Designing a small helical binder for the CysJI operon transcriptional activator

An arginine projects from a strand of the CysJI operon transcriptional activator of Eubacteriales, placing a positive charge beside a patch of nonpolar side chains. This protein is our target, and an 87-residue minibinder lies across that patch. All structures here are computed rather than measured, so every effect on binding is a prediction too.

Target sequence: MLDQKLQTFLTVVELRSYTLAAQALHITQPAVSQHIRKLEEHYGSQLIDFTGHQLALTRAGELMYRYATFQAANEHRLLEQLNQSAQTLRVGATLSIADYYLPPLLAPFLAQSFRPLALHVGNTEGMLSACIRGELDCALIEGIFYDNDFCSHIFHTARFLPVAAASHPLSQKEHRLTDLFSYPLILREPGSGTRAILENRLFQAGCSPQSFSSVLECGSFRMIKELLKATHAVSFMYEQVAAQEVACGTLTYLHLSDWQILRPLYFVYPRHSMSHKACQNFYDECLCPK

Starting binder: MSYEEEEREELKYLLRNALEQLEEMEEEGKSLRSKRHLLERTVAVVTFFPGISEEQKEKLKEYAEEYAETGEGVKEIIEEMLEILEQ

Folding the sequences together gives this model.
């Protein structure tokens, strides 16, 4: 059972108010304050910075919130196992993976035995947050990832490269990254793994998305590809995302002499999760190369 | 943290997780083929990492080939990769 003071901390953070937390917990506001102070004394760090009328978490508070939410979710999974309930594995996947990499793996796996799965789609940041909150057991993600609170497995490696209309002025020969800057860039929203990779590599080269003539943010690869077909814009995506359109001759990969990116695609789940064996079995049976 | 440093931290993280997976595979009696695939995927990603010299990449490929032939020394290979990245 989650400690009473940790429960109070979670409630204060979620409601952003000591007074609302006191009401929700059926205790006094001074008791809420005492719980927070005792928690801070026990761990030796300030967790909440309440300045003016705004509540904020310190760095230690962010760590404590992450710890406490994970412990609550893990206890829930333990209770499901103790009750011997049939468990649906809750799997997240990013847009690139869910639409273009996962179906060829998942379809044969389900054809052998139709298992109870719940599949959710979103960006990398959203999938990881959902795992921490216990809304997902595991996720398939891409992006720059090094979180010690997760176990991770590489299930695929994928080229990450620029794509444009097949008729694009740059389509016919090899170019340099800087040759693209005369054209608009379409990129995903913040929290997308592909956006993080793009920004990281541009910044390493001394550039940024603002180096392009203009920038459009779009949260859908389907829409991005339609906009690419109708304009001279460029976008960066995994090879398989555009493979069908390239084969059909409506889009093309742009060839850059100075852009050679191969990225891992990860299967991840929280370290020490009560679902860890179910996650490992899913990886071994569905995602691991045979 | 700089952008290059973020990718370096990612690679260290990937290598530490590969080591944990290897230890679990050995405890479960997994085949040499399974462990070889883990190493091969890990080396493939490392060879595209910016900040690893061509000499270092060739050394890592040689280590991976040696493991495929002998079935021994994967832990030592991964630990050497980590030491290279921590310099």
């Amino acid at each position: 059972m989650l400690d009473q003071k940790l429960q109070t901390f979670l409630t204060v953070v979620e409601l952003r108010s000591y007074t609302l937390a006191a009401q929700a917990l059926h205790i006094t506001q001074p008791a809420v304050s005492q719980h927070i102070r005792k928690l801070e004394e026990h761990y030796g760090s300030q967790l909440i910075d309440f300045t003016g009328h705004q509540l904020a978490l310190t760095r230690a508070g962010e760590l404590m919130y992450r710890y406490a939410t994970f412990q609550a979710a893990n206890e829930h999974r333990l209770l499901e196992q103790l009750n011997q309930s049939a468990q649906t594995l809750r799997v997240g996947a990013t847009l690139s993976i869910a639409d273009y990499y996962l179906p060829p793996l998942l379809a044969p796996f389900l054809a052998q035995s139709f298992r109870p799965l719940a599949l959710h789609v979103g960006n990398t940041e959203g999938m990881l947050s959902a795992c921490i909150r216990g809304e997902l057991d595991c996720a398939l993600i891409e992006g720059i990832f090094y979180d010690n609170d997760f176990c991770s497995h590489i299930f695929h490696t994928a080229r990450f490269l620029p794509v444009a209309a097949a008729s694009h002025p740059l389509s016919q020969k090899e170019h340099r990254l800087t040759d693209l800057f005369s054209y608009p860039l379409i990129l995903r929203e913040p929290g997308s793994g592909t956006r993080a990779i793009l920004e990281n590599r541009l910044f390493q080269a001394g550039c940024s998305p603002q180096s392009f003539s203009s920038v459009l943010e779009c949260g859908s690869f389907r829409m991005i590809k339609e906009l690419l077909k109708a304009t001279h814009a460029v976008s960066f995506m995994y090879e398989q995302v555009a493979a069908q359109e390239v084969a059909c001759g409506t889009l093309t990969y742009l060839h850059l002499s100075d852009w050679q990116i191969l990225r891992p695609l990860y299967f991840v789940y929280p370290r020490h999760s009560m679902s860890h064996k179910a996650c490992q079995n899913f990886y071994d049976e569905c995602l691991c190369p045979k | 943290m700089s952008y290059e440093e973020e990718e370096r931290e990612e690679l260290k993280y990937l290598l530490r997780n590969a080591l944990e997976q290897l230890e679990e595979m050995e405890e479960e009696g997994k085949s040499l083929r399974s462990k070889r695939h883990l190493l091969e995927r890990t080396v493939a990603v490392v060879t595209f990492f910016p900040g690893i010299s061509e000499e270092q990449k060739e050394k890592l490929k040689e280590y991976a080939e040696e493991y495929a032939e002998t079935g021994e020394g994967v832990k030592e290979i991964i630990e050497e990769m980590l030491e290279i990245l921590e310099q």

In this text, residues numbered up to 87 are the binder's, and higher numbers, including that arginine, R263, are the target's. Binder helix 1 supplies most of the interface, while helix 2 lies over I154, L262 and P264. Each variant is made from, and compared with, the best design so far, called the working design.

We begin with R41->Q + V45->L in helix 2. R41 touches I154 and hydrogen-bonds to its backbone and to Y283, while V45 rests on P264. The variant ranks better and becomes the working design. Q41 lies against I154 and T157, and L45 reaches T157, L262, R263 and P264. The pair may fit these strands more comfortably, though neither substitution can be credited alone.

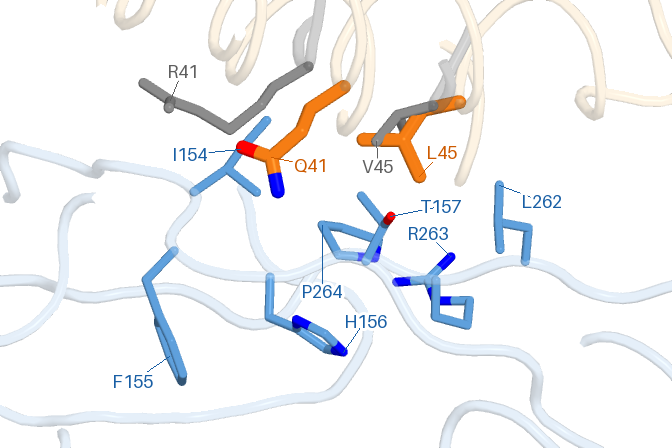
R41->Q + V45->L near I154, T157, L262 and P264, with old side chains gray, new ones orange and target residues blue. Only one of the repeated predictions is pictured each time, with dashes for its possible hydrogen bonds; the text goes by what most predictions agree on, which may be fewer bonds.

In Y13->K + E24->D + E28->G + K30->A, the helix 1 tyrosine being replaced covers F145, Y146, D147 and S152 and hydrogen-bonds to the target backbone. E24 bonds to Q280, while E28 and K30 form salt bridges with K277 and D284. Predicted binding is about the same, so the working design stays. K13 keeps only Y146, but D24 pairs with R271 and S31 bonds to D284. Gains may offset losses.

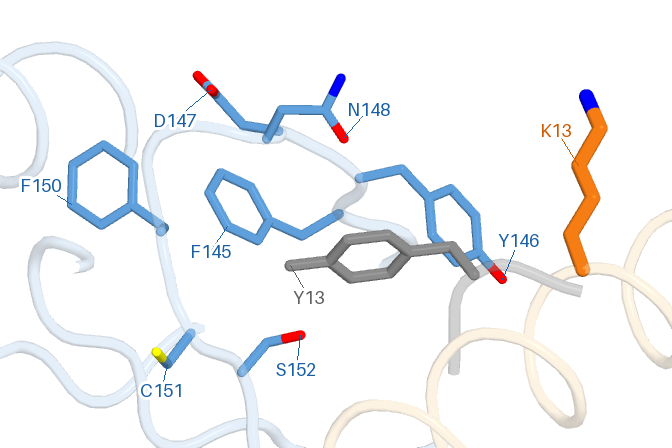
Y13->K beside target F145, Y146, D147 and S152.

Y3->Q + E6->R + L14->E + E20->K runs along helix 1. Y3 lies on N200, F203 and Q204, E6 on Y146, and L14 on I154, P264 and Y266, while E20 pairs with R271. The result is a poorer predicted binder. Q3, R6 and K20 only graze the target, and E10 loses its salt bridge and hydrogen bonds. Placing charged E14 against I144 and P264 is one plausible cause.

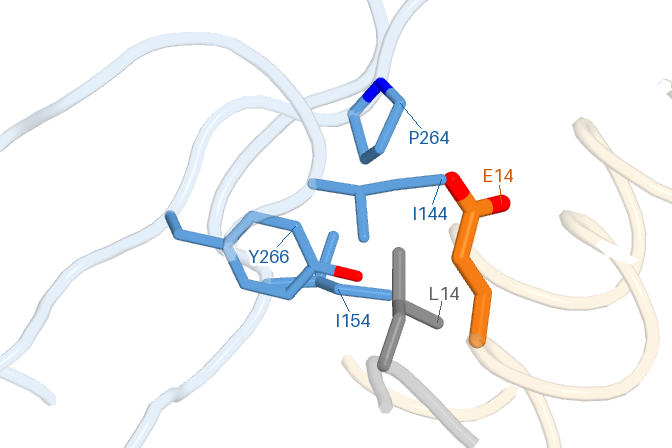
L14->E among target I144, I154, P264 and Y266.

E10->N changes a helix 1 glutamate that pairs with R263 and hydrogen-bonds to Y266 and the F145 backbone. This is predicted to weaken binding. N10 still touches I144 and bonds to Y146, but the original polar network is gone. Asparagine is neutral and probably too short to reach those partners.

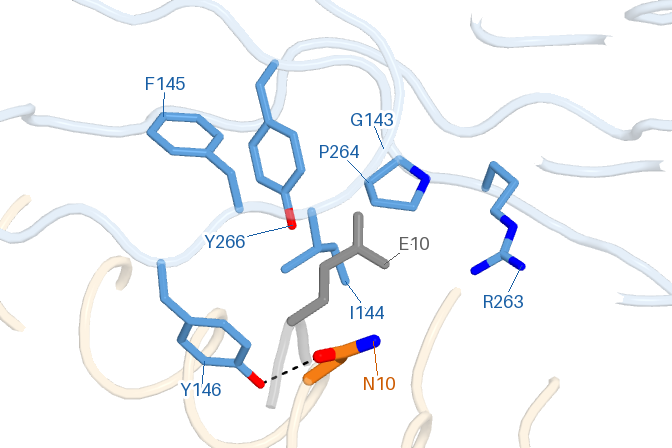
E10->N with target F145, Y146, R263 and Y266.

F48->Y adds a hydroxyl to a helix 2 ring that rests on L262. By the model, this variant is more likely to bind, and Y48 is carried forward. It contacts Q260, I261 and L262, and nearby P50 meets R201. Tyrosine may suit this partly polar edge, although no hydrogen bond from its hydroxyl appears to explain the gain.

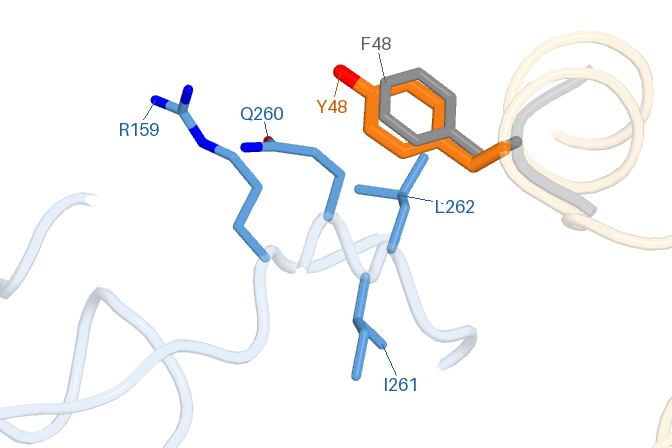
F48->Y beside target Q260, I261 and L262.

Next comes E4->R + E6->V + K30->R + R33->L. E4 grazes Q204, E6 contacts I144, Y146 and N200, K30 pairs with D284, and R33 bonds to the K290 backbone. The variant ranks worse. R30 keeps the salt bridge, but V6 makes little contact, the binder shifts, and Y3 leaves N200 and F203. The start of helix 1 may have lost support.

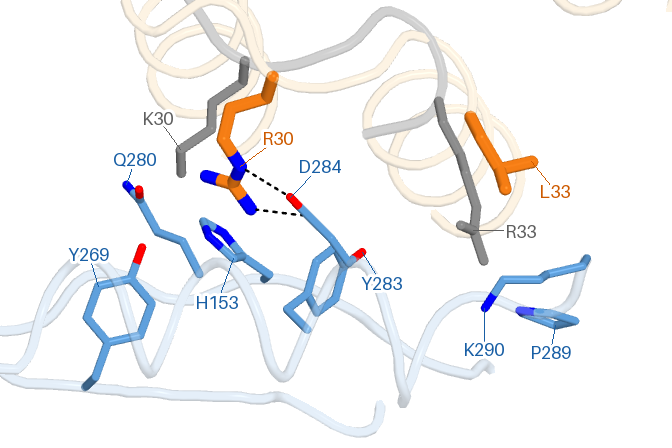
K30->R + R33->L near target Q280, D284 and K290, with the old binder overlaid on the new pose.

Y13->R + L14->D replaces the ring lying along F145 to D147 and the leucine on I154, P264 and Y266. Together they are predicted to impair binding. The binder moves, leaving R13 with only Y146 and D14 with a hydrogen bond to Y266. Lost nonpolar packing is a likely cost.

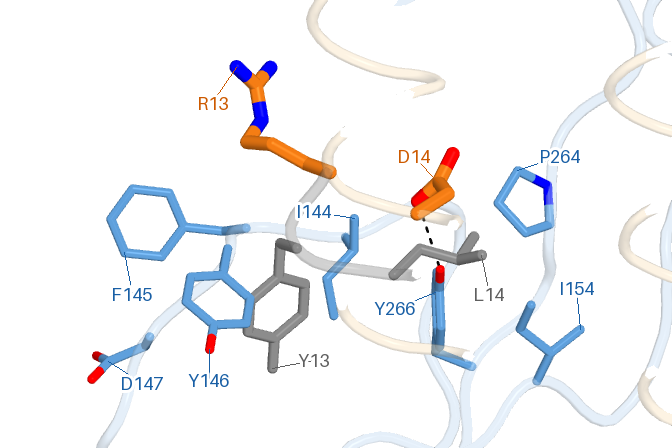
Y13->R + L14->D with target Y146, I154, P264 and Y266.

With E10->N + T42->H, the glutamate linking F145, R263 and Y266 changes alongside a helix 2 threonine that just brushes I154. This variant ranks far worse. H42 settles on I154, but N10 again lacks the polar network and the binder shifts. That loss probably contributes, though the contacts do not explain why the drop is so large.

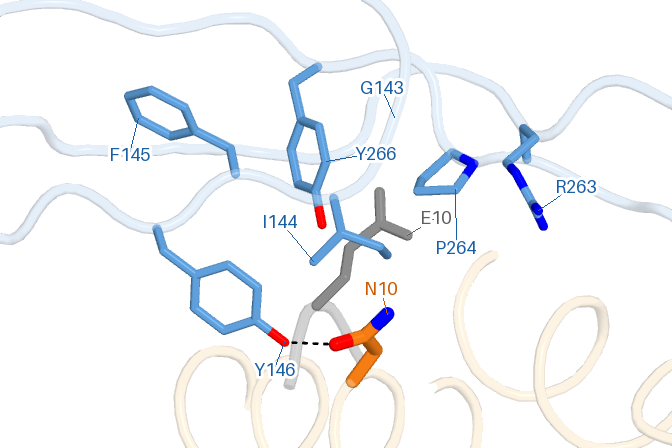
E10->N near target I144, F145, R263 and Y266.

L14->D by itself removes the leucine from I154, P264 and Y266. The model finds this design less likely to bind. D14 bonds to Y266, and the pose changes, drawing Y3 off N200 and F203. A hydrogen bond apparently cannot repay the cost of losing packing and bringing a charge into a nonpolar patch.

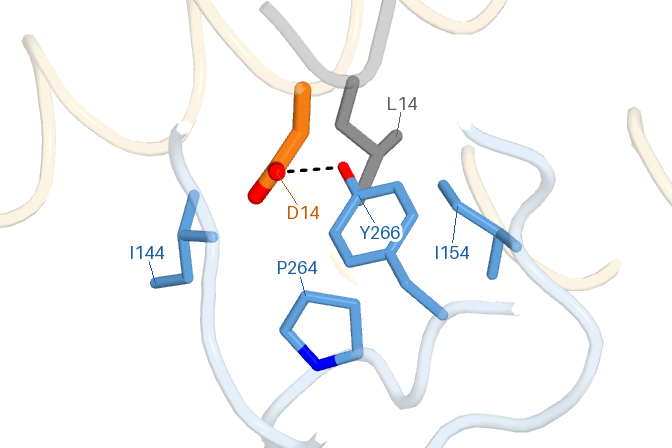
L14->D facing target I154, P264 and Y266.

Y13->R + Y48->F alters the tyrosine along F145 to D147 and the one along Q260 to L262. Binding is predicted to weaken. In a shifted pose, R13 touches only Y146, while F48 keeps the neighbors Y48 had. Either substitution could contribute, since phenylalanine has already ranked below tyrosine at 48 and R13 gives up bonds to the target backbone.

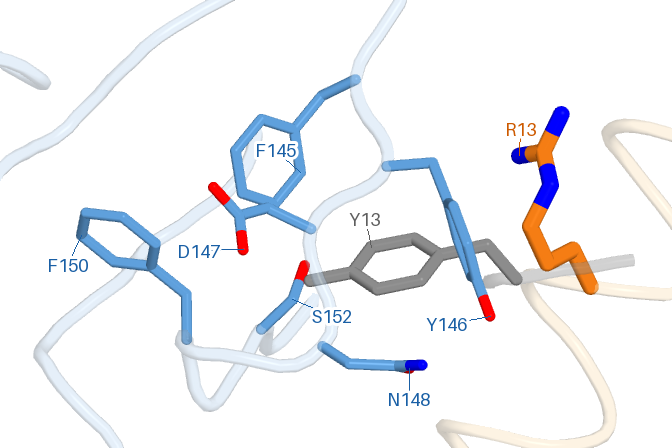
Y13->R beside target Y146, D147, F150 and S152.

E10->W + Y13->F + R33->D + P50->Q involves the R263 salt bridge of E10, the bonds from Y13 and R33 to the target backbone, and the contact of P50 with R201. It gives a far poorer predicted binder. The model cannot place it reliably, so new contacts are unknown. A bulky tryptophan in the glutamate's polar site is a reasonable suspect.

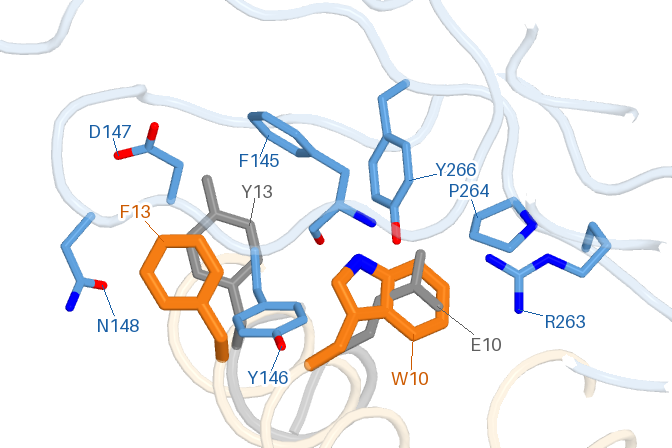
E10->W + Y13->F overlaid on the earlier pose, near target F145, Y146, R263 and Y266.

In Q21->N + T42->H + L45->V + G71->A, Q21 of helix 1 bonds to H153, T42 brushes I154, and L45 spans T157 and L262 to P264. G71, in helix 4, has no lasting target contact. The set is predicted to improve binding, and all four enter the working design. N21 keeps H153 and adds a bond to the S152 backbone, H42 lies on I154, V45 retains only P264, and A71 stays off the interface. A closer fit along S152 to I154 may explain the gain, but no substitution is isolated.

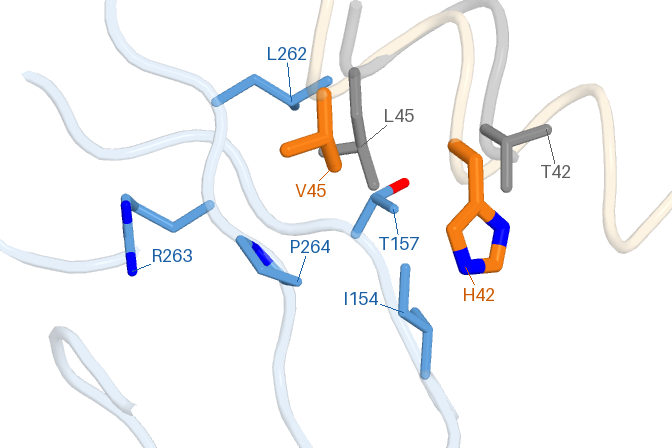
L45->V + T42->H with target I154, T157, L262 and P264.

E6->K + L14->K + S31->P + P50->G replaces residues touching I144 and Y146 (E6), I154 and Y266 (L14), and R201 (P50), plus a loop serine with no steady partner. By the model, binding becomes far less likely, and no dependable pose emerges. Charge at 14 may again be unfavorable, and the loop changes could also disturb the binder's shape.

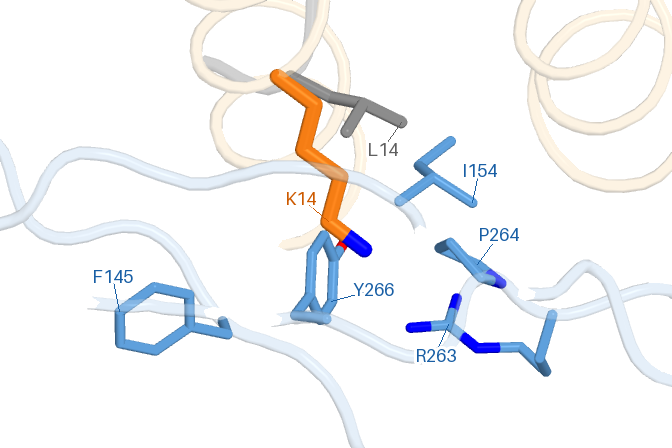
L14->K overlaid on the earlier pose, near target I154, R263, P264 and Y266.

For E4->S + E6->I + K30->Y + Y48->V, the old contacts are E4 with Q204, E6 with I144 and Y146, K30 with D284, and Y48 with Q260 to L262 and, through its backbone, R201. The variant ranks far worse. S4 and I6 hardly reach the target, Y30 trades the salt bridge for a hydrogen bond, and V48 keeps only L262. Several losses probably add up, including that of the ring at 48.

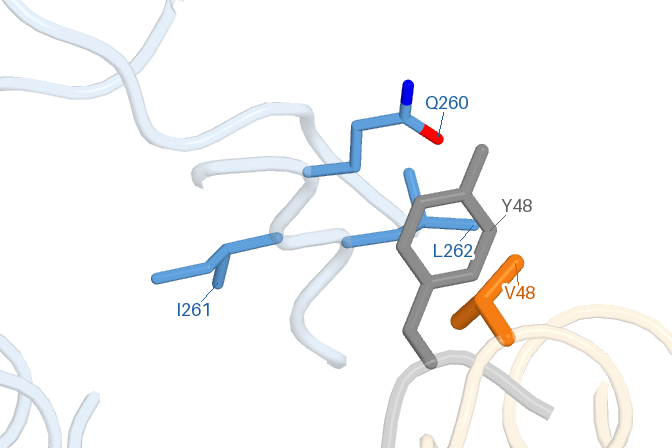
Y48->V beside target Q260, I261 and L262.

M1->D + H42->R + A44->L + Y48->E falls mainly in helix 2. M1 skims Y146, H42 rests on I154, A44 grazes L262, and Y48 covers Q260 to L262. The substitutions are predicted to impair binding. R42 keeps I154, L44 meets L262, and E48 pairs with R159 but leaves Q260 and I261. The new salt bridge may not make up for the lost aromatic surface.

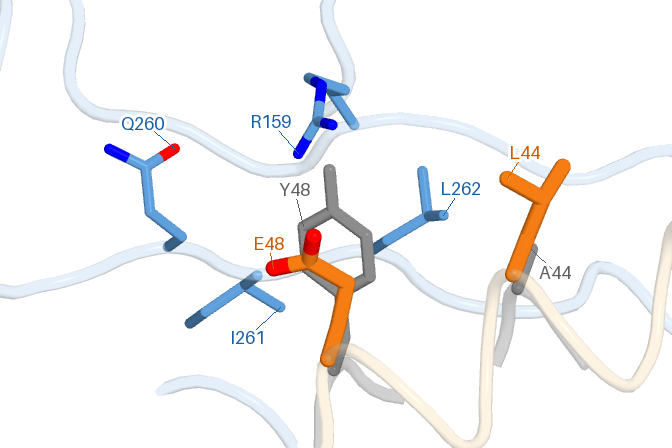
Y48->E + A44->L near target R159, Q260, I261 and L262.

M1->A + E7->S + N21->V + E24->I replaces E7, which pairs with R201 and R263 and bonds to Q204, and N21, which bonds to S152 and H153. M1 and E24 make only glancing contacts. This design is a far poorer predicted binder, with no trustworthy placement on the target. Serine cannot form salt bridges and a valine side chain cannot hydrogen-bond, so helix 1 may lose its hold at both sites.

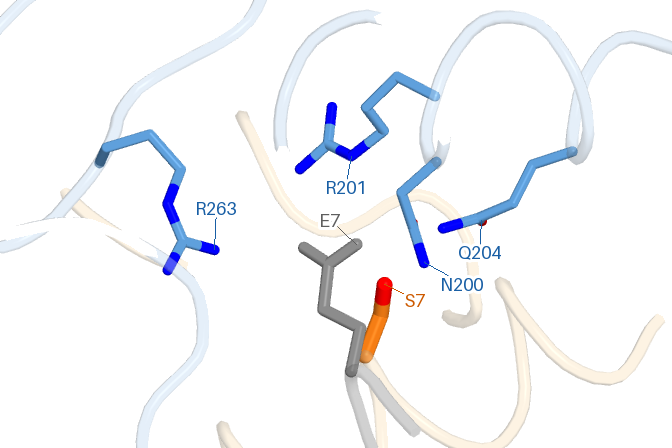
E7->S overlaid on the earlier pose, near target R201, Q204 and R263.

The best design overall carries Q21->N + R41->Q + T42->H + F48->Y + G71->A, with position 45 back at valine. It ranks far better than the start, and its interface is predicted with confidence.

Final binder: MSYEEEEREELKYLLRNALENLEEMEEEGKSLRSKRHLLEQHVAVVTYFPGISEEQKEKLKEYAEEYAETAEGVKEIIEEMLEILEQ

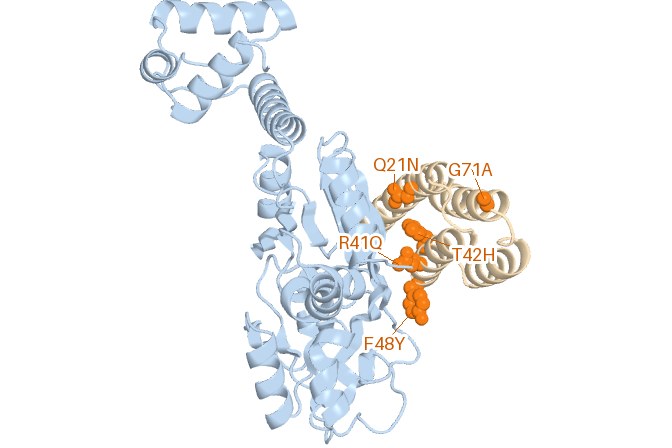
The final complex, with the target pale blue, the binder pale orange and side chains that differ from the start as orange spheres.

For this target, the predictions favor a helix 1 that offers acidic side chains to R201 and R263 and a nonpolar one to the neighboring patch. Single substitutions give the firmest evidence, supporting glutamate at 10 for F145, R263 and Y266, leucine at 14 for I154 and Y266, and, in helix 2, tyrosine at 48 along Q260 to L262.

Combined substitutions more tentatively favor glutamate at 6 and 7, asparagine at 21 beside S152 and H153, and glutamine at 41 with histidine at 42 over I154. Valine appears sufficient at 45. Tyrosine at 13 makes broad contact, though one variant loses it without a net penalty. The predictions argue against charge at 14, removing the glutamate at 10, and small or acidic side chains at 48, even when the replacement gains a hydrogen bond or salt bridge of its own.